# Antibody Fv variants against aegerolysin

Target, bacterial aegerolysin: MAYAQWAEFTINPVNCSVTLKNVVLHWGKFYIGSKDNQISPDTLEGKVIKNGESYTFGACARENASSGTEGSFDLYDGETKIGNYYWDCPWGSKTRRSTWMRGSDAYMAWPIGANLNSDALGNITFRVVYRG

Starting Fv: VH: QVQLQQSGPRLVRPSQTLSLTCAISGDSITNMFVYWSWIRQSPSRGLEWLGRTSAFVPGVYDYAVSVKSRITVNPDTSRNQFTLQLNSVTPEDTALYYCAREETNPESGGDIGFHYWGQGTLVTVSS VL: QSALTQPASVSGSPGQSITISCTGTSSDGVSIDFVNWYQQHPDKAPKVLLYEVSKRPSGVSSRFSGSKSGNTASLTISGLQAEDQADYHCSSYTKDRLAVFGGGTKLTVL

In silico complex, binder last:
Amino acid sequence: MAYAQWAEFTINPVNCSVTLKNVVLHWGKFYIGSKDNQISPDTLEGKVIKNGESYTFGACARENASSGTEGSFDLYDGETKIGNYYWDCPWGSKTRRSTWMRGSDAYMAWPIGANLNSDALGNITFRVVYRG
Amino acid sequence: QVQLQQSGPRLVRPSQTLSLTCAISGDSITNMFVYWSWIRQSPSRGLEWLGRTSAFVPGVYDYAVSVKSRITVNPDTSRNQFTLQLNSVTPEDTALYYCAREETNPESGGDIGFHYWGQGTLVTVSS
Amino acid sequence: QSALTQPASVSGSPGQSITISCTGTSSDGVSIDFVNWYQQHPDKAPKVLLYEVSKRPSGVSSRFSGSKSGNTASLTISGLQAEDQADYHCSSYTKDRLAVFGGGTKLTVL
């Protein structure tokens, strides 16, 4: 497969709405559906995912380039920062990373499913629950 | 506009630690869209990238294989600057040292590479 | 040595076109798709001319163009001028995202 380095993110808000903010791609490209369907960070920036909905997008290596993929995004509920997610899925032997930094105690949110021991991070689910 | 201002000693004795500072104006060390790098230049080696740091993900550091056992690059968010420390220097570490802002993927608004450079600091390592 | 190989020097006369090569090695996994080119005049920091092989930043003359073939990137300077006399550096990235520079090329305008 032409895209051995990839991560696919699914965001599931519960009792809240979630906005993607500060979308950063250092390496690779974003996609929706197929890895051949490249989208820009602007498509993601400001995207609101409502309570009970599910939104899926991914990042992968650029076609015809040994780039892997690296980036980050924030999740917000209105003006409240829920947290920041950072990923790094390199082409070489560098350690793969999946890191969540919590922004507010009012939310339970964590990424589930990252594979740190293979070429791809794989399918990563964010269940974002407002508790308070 | 972005400016990078370097400071640090210009003479270092062998076996000591070379320490340099790069102060940032017109941007923040916490800019999530860039990395902050050190690059050196000598007649024998040309330009040599040494390492980078970021303040947006704690503990993210990349270093050139040739120096990774001796180098540390750290952000200092309180002073809007970043530092280079190179331990156990020898005369082969004599070089013109540059700091630079490292741009990333153009889909995130950057032009990949080193578009902003400090003025350079010539560091001599000798007894 | 460097994972990117450049000729040590090239020369040309005013008005000519010249080409500087930058060749990666497969053993280091250097991506030729991210080759940047920098111009450096004496006592100055390098200035980016091209990024990602052929993309030109605002303010850089269209006389500077870039291409790739196989594992080699090339910088072409058309209509050579006296002020083009400088050192030219290529750079790219390894598979582990380590930045690398070529050894540099001194361009002499005759």

The site spanned target strands carrying Val24, His26, Trp27, Glu70, Tyr86 and Asp88, and loops carrying Arg62, Ser67, Pro90 and Lys94. Numbering is sequential along each chain, and antibody residues are marked heavy or light.

Nothing was measured in a lab: the structures were computed, and each effect was judged from the predicted interface. Each candidate was made from, and compared with, the template, meaning the best design up to that point.

## Heavy V60W and light R97I

Heavy V60W with light R97I appeared to leave predicted affinity far lower. In CDR-L3, light Arg97 had rested against target Trp27 and Pro90 and formed a salt bridge with target Asp88, which isoleucine cannot do. Heavy Val60 had only grazed target Tyr86. The candidate could not be placed reliably, and neither mutation could be blamed alone.

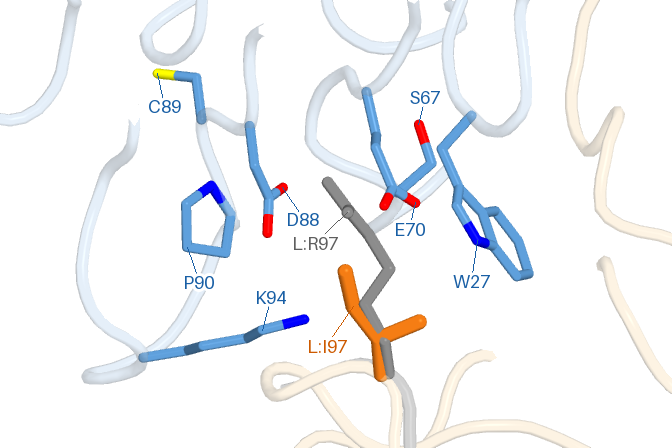
Light R97I laid onto the template's pose, with the old side chain gray, the new one orange and target residues, including Trp27 and Asp88, blue. In every panel, a dashed line is a polar contact in that particular model; the text follows the consensus of the predictions, so the two can differ.

## Heavy M32N and F33Q

The predicted outcome of heavy M32N with F33Q was essentially no change in engagement. In CDR-H1, heavy Asn32 kept methionine's packing on target Val24 and its backbone hydrogen bond to target His26. Heavy Gln33 merely brushed the valine that phenylalanine had leaned on, suggesting that the ring was dispensable.

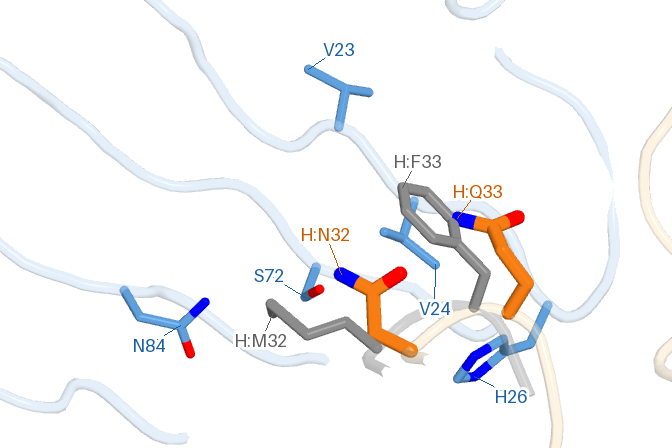
Heavy M32N and F33Q beside target Val24 and His26.

## Light K95E and R97H

Carrying light K95E and R97H, the binder was expected to attach about as firmly. Light Glu95 stayed against target Trp91 and Gly92 despite the charge reversal. Light His97 still met target Trp27, Pro90 and the Ser67 backbone, and a hydrogen bond to target Asp88 replaced the salt bridge, perhaps preserving much of arginine's role.

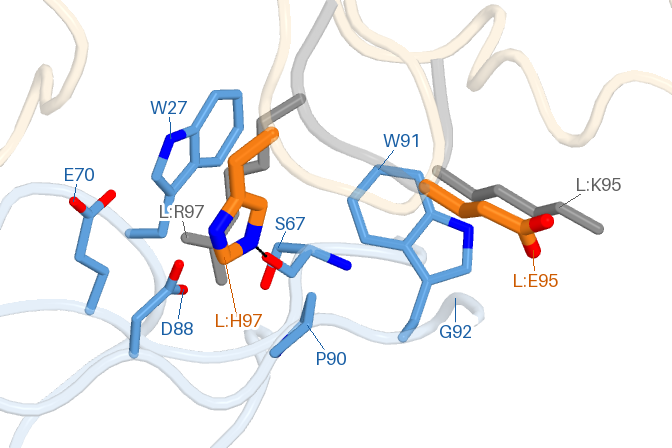
Light K95E and R97H with target Trp27, Asp88 and Trp91.

## Heavy V34K and light D33M

In our screen, heavy V34K with light D33M was predicted to leave binding about unchanged. Both positions stayed peripheral, heavy 34 near target His26 and light 33 near target Asn64. The pose shifted, rearranging backbone hydrogen bonds from CDR-H3 and breaking the salt bridge between light Glu52 and target Arg62.

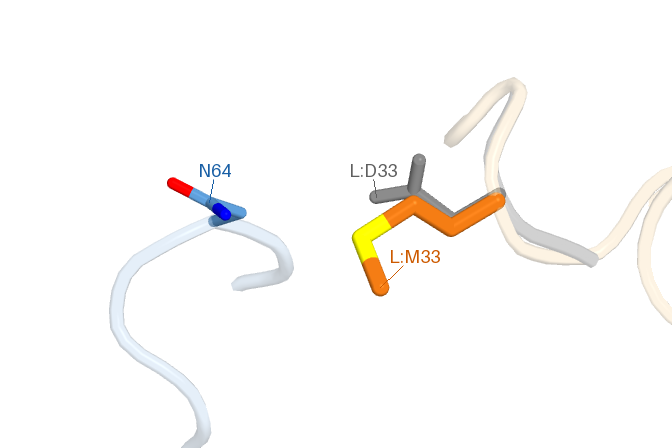
Light D33M near target Asn64, with the template laid onto the new pose.

## Heavy T104H and N105W

Heavy T104H with N105W seemed to leave computed affinity about where it was. Heavy His104 hydrogen-bonded to target Trp27, whereas threonine had bonded to target His26. Heavy Trp105 lay against target Arg62, giving up asparagine's backbone pairing with target His26. These exchanges may have cancelled out.

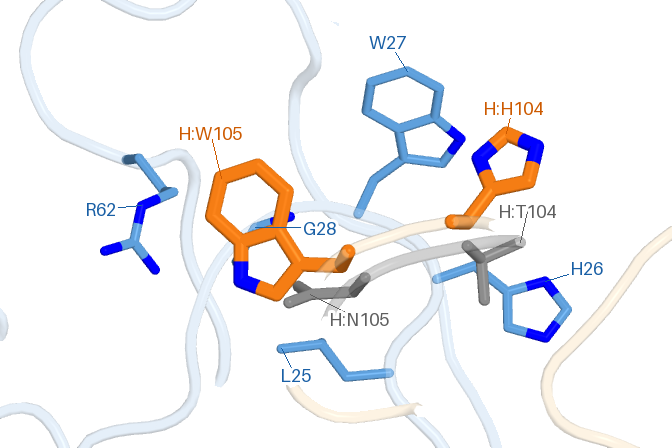
Heavy T104H and N105W with target His26, Trp27 and Arg62.

## Heavy E107L and light R97T

The modelled outcome of heavy E107L with light R97T was a large loss of engagement. No dependable pose emerged. Leucine cannot reproduce the hydrogen bond from heavy Glu107 to target Gln38, and threonine lacks the reach and charge of light Arg97, so either mutation could have contributed.

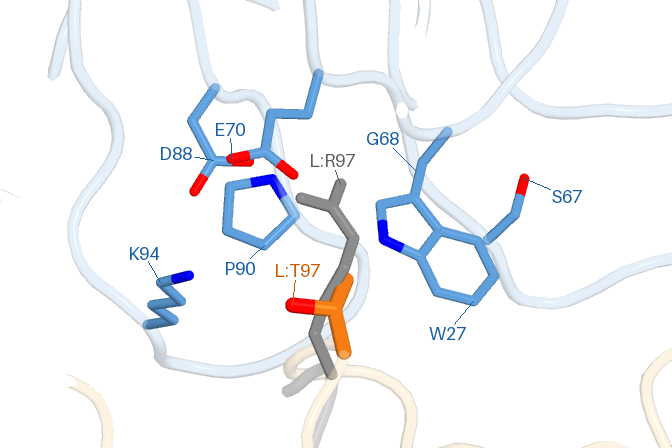
Light R97T laid onto the template's pose near target Trp27, Asp88 and Pro90.

## Heavy V34I

With heavy V34I, the binder was predicted to hold on with similar firmness. Isoleucine, like valine, only skimmed target His26, so the extra carbon probably had little to bury. Heavy Asn105 lost its backbone pairing with that histidine at no evident cost.

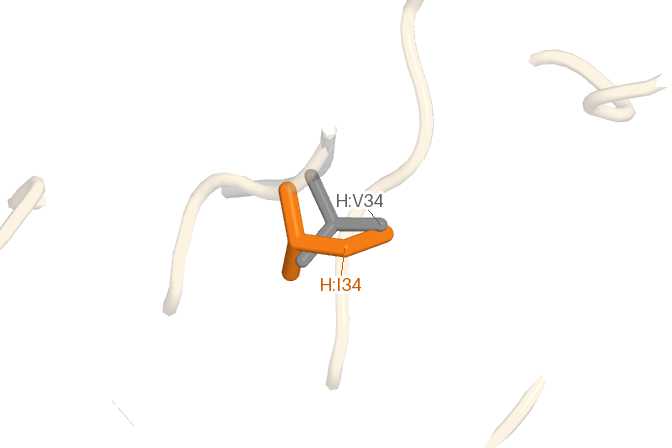
Heavy V34I, with no target residue close enough to draw.

## Heavy D111Q and light S31N

Heavy D111Q with light S31N was predicted to strengthen binding greatly, and this candidate became the template. Heavy Asp111 had made no steady contact, whereas glutamine hydrogen-bonded to both the backbone and side chain of target His26 and lay against target Trp27. Light 31 only traded a glancing contact with target Ser66 for one with Ala65.

A longer, neutral amide plausibly suited this aromatic stretch of strand. However, the pose also shifted, and neither mutation was tested alone.

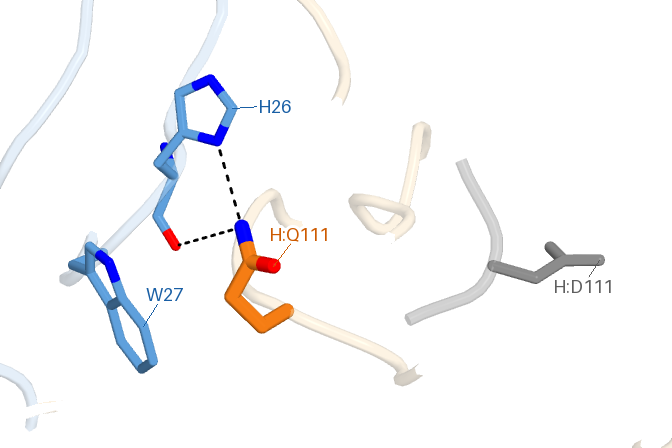
Heavy D111Q with target His26 and Trp27, the previous template laid onto the new pose.

## Light Y93G and R97W

Light Y93G with R97W appeared to leave modelled affinity far lower. Both original side chains had pressed on target Trp27. Glycine removed one, and tryptophan replaced the other with a bulky ring unable to form a salt bridge with target Asp88. The resulting pose was too uncertain to interpret.

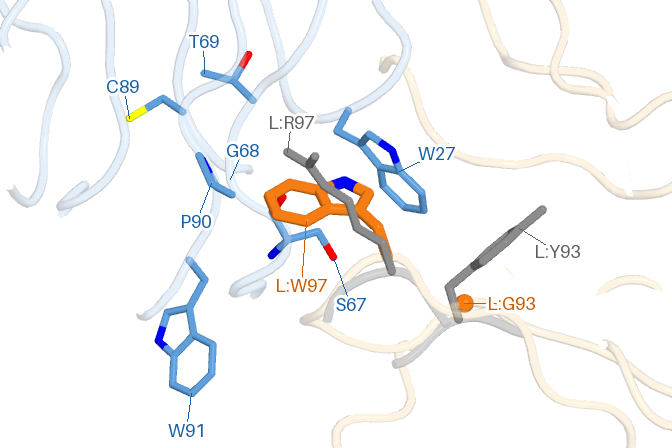
Light Y93G and R97W laid onto the template's pose near target Trp27 and Pro90.

## Heavy G110T

For heavy G110T, the computed result was a steep loss of engagement. Heavy Gly110 had paired backbone to backbone with target Leu25; threonine lost that hydrogen bond and only grazed target His26 and Trp27. A branched side chain probably hindered the loop shape or close approach that glycine allowed.

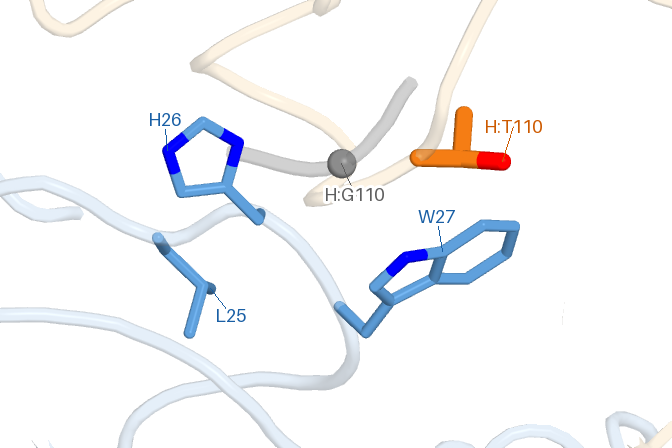
Heavy G110T beside target Leu25, His26 and Trp27.

## Heavy F33L

Carrying heavy F33L, the binder was expected to attach about equally well. Leucine kept phenylalanine's contact with target Val24 but not with target Asn22, again suggesting that the ring added little.

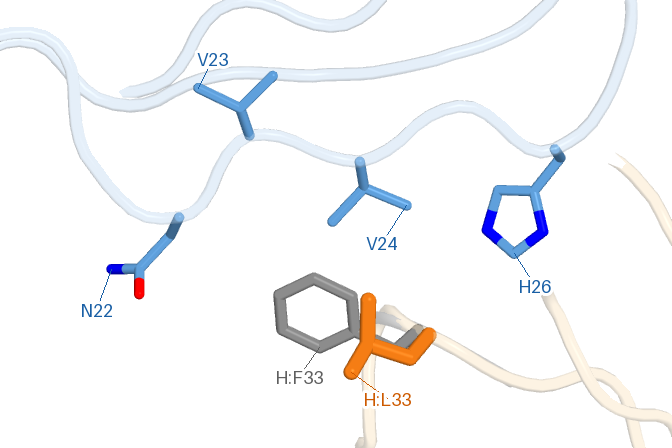
Heavy F33L with target Asn22 and Val24.

## Heavy M32Q and F33A

In our screen, heavy M32Q with F33A was predicted to strengthen binding, and both were carried forward. Heavy Gln32 exchanged methionine's packing for hydrogen bonds to target Asn84 and the target Asn22 backbone, while heavy Ala33 still reached target Val24. The gain could have come from the polar contacts, the reduced bulk, or both.

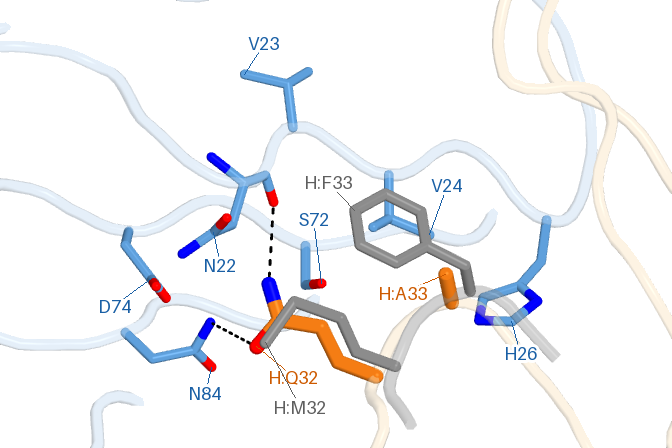
Heavy M32Q and F33A with target Asn22, Val24 and Asn84.

## Heavy S54L

Heavy S54L seemed to leave predicted affinity higher, and it joined the template. In CDR-H2, serine had made no lasting contact, whereas leucine settled against target Tyr86. Covering that ring with a larger nonpolar side chain was the likely benefit, although heavy Tyr35 also gained a hydrogen bond to target Trp27.

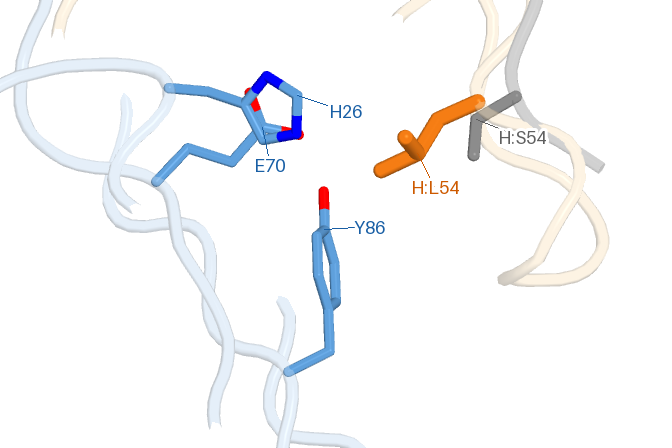
Heavy S54L with target His26, Glu70 and Tyr86.

## Light K95Y and R97S

The predicted outcome of light K95Y with R97S was a large loss of engagement, with no trustworthy pose. Light Lys95 had lain against target Ser66 and Trp91, and light Arg97 by now bridged to both target Glu70 and Asp88. Short, neutral serine could hardly replace those salt bridges, though the tyrosine may also have contributed.

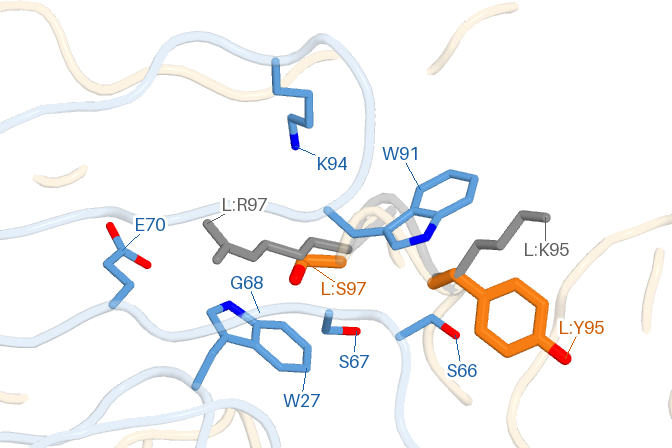
Light K95Y and R97S laid onto the template's pose near target Trp27, Glu70 and Trp91.

## Light R97T

Carrying light R97T alone, the binder was expected to attach far less firmly, and it could not be positioned with confidence. This isolated the position. Threonine was presumably too short to span target Trp27, Pro90 and Asp88, as arginine and, earlier, histidine had done.

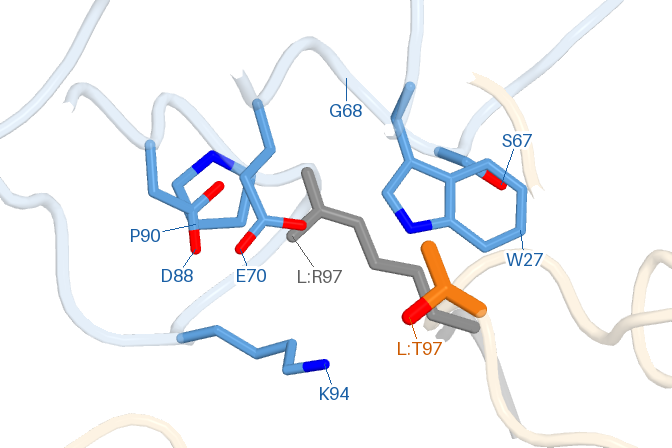
Light R97T laid onto the template's pose near target Trp27, Glu70 and Asp88.

## Heavy A33Q

Heavy A33Q was predicted to leave binding much the same, so alanine stayed. Glutamine rested on target Val24 just as alanine had, which argued against small size being required here.

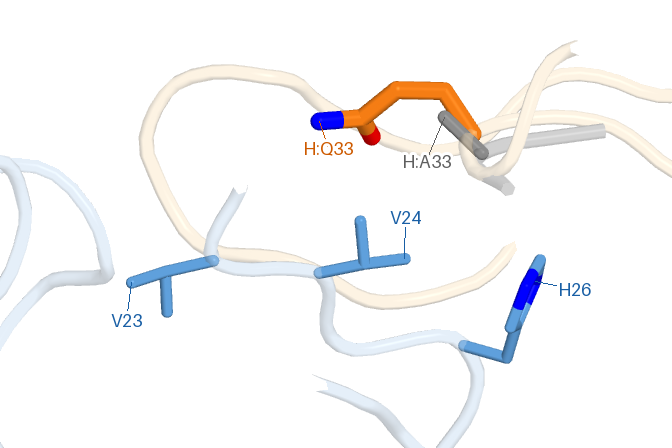
Heavy A33Q beside target Val23, Val24 and His26.

## Heavy Q32T and T104I

Heavy Q32T with T104I appeared to leave computed affinity about where it was. Heavy Thr32 kept the backbone hydrogen bond to target His26 but lost glutamine's bonds to target Asp74 and Asn84. Heavy Ile104 lay against target His26, as threonine had. Unless the mutations offset each other, glutamine's bonds mattered little, so the contacts did not fully explain the earlier CDR-H1 gain.

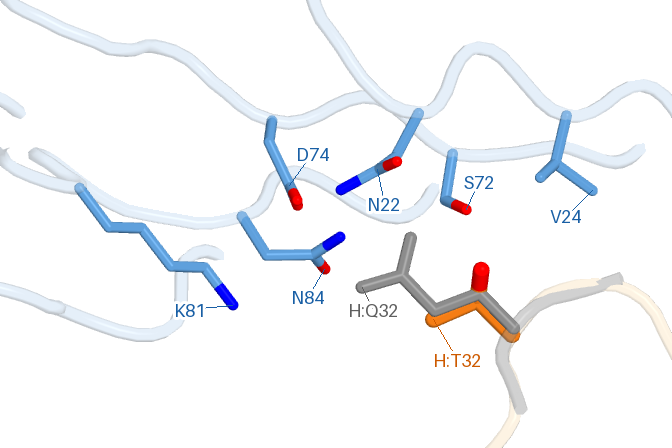
Heavy Q32T with target Val24, Asp74 and Asn84.

## Heavy M32Q, F33A, S54L and D111Q with light S31N

The best design combined these mutations. It had a confidently modelled interface and was predicted to bind far better than the starting Fv.

Its sequence: VH: QVQLQQSGPRLVRPSQTLSLTCAISGDSITNQAVYWSWIRQSPSRGLEWLGRTLAFVPGVYDYAVSVKSRITVNPDTSRNQFTLQLNSVTPEDTALYYCAREETNPESGGQIGFHYWGQGTLVTVSS VL: QSALTQPASVSGSPGQSITISCTGTSSDGVNIDFVNWYQQHPDKAPKVLLYEVSKRPSGVSSRFSGSKSGNTASLTISGLQAEDQADYHCSSYTKDRLAVFGGGTKLTVL

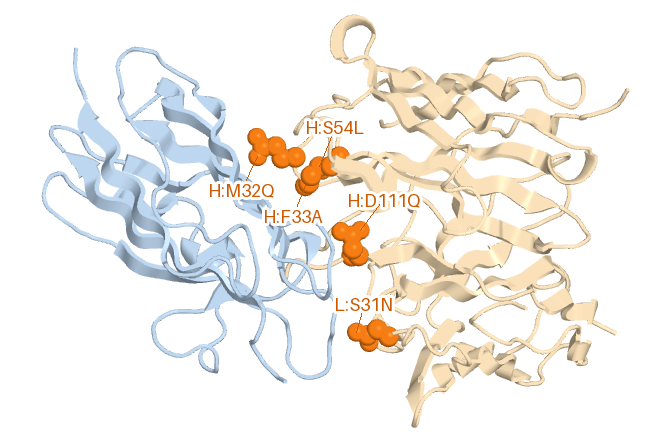
The whole final complex, with the target pale blue, the binder pale orange and side chains that differ from the start as orange spheres.

## What the predictions favored

The predictions favored a binder that surrounded target His26 and Trp27. Heavy Tyr35, light Phe34 and light Tyr93 supplied aromatic side chains there, heavy Gln111 a long neutral amide, and heavy Gly110 a backbone bond to neighboring target Leu25. Target Tyr86 was suited by nonpolar cover from heavy Leu54, alongside heavy Val57 and Val60.

Light 97 called for a side chain able both to pack on target Trp27 and Pro90 and to bond with target Asp88. Arginine did so, and histidine was tolerated alongside light K95E. Heavy 32, 33, 34 and 104 accepted varied side chains.

The clearest things to avoid were threonine at light 97 and at heavy 110, each of which alone sharply weakened predicted binding. Isoleucine, serine and tryptophan at light 97 also looked unfavorable, though each was tested only with another mutation.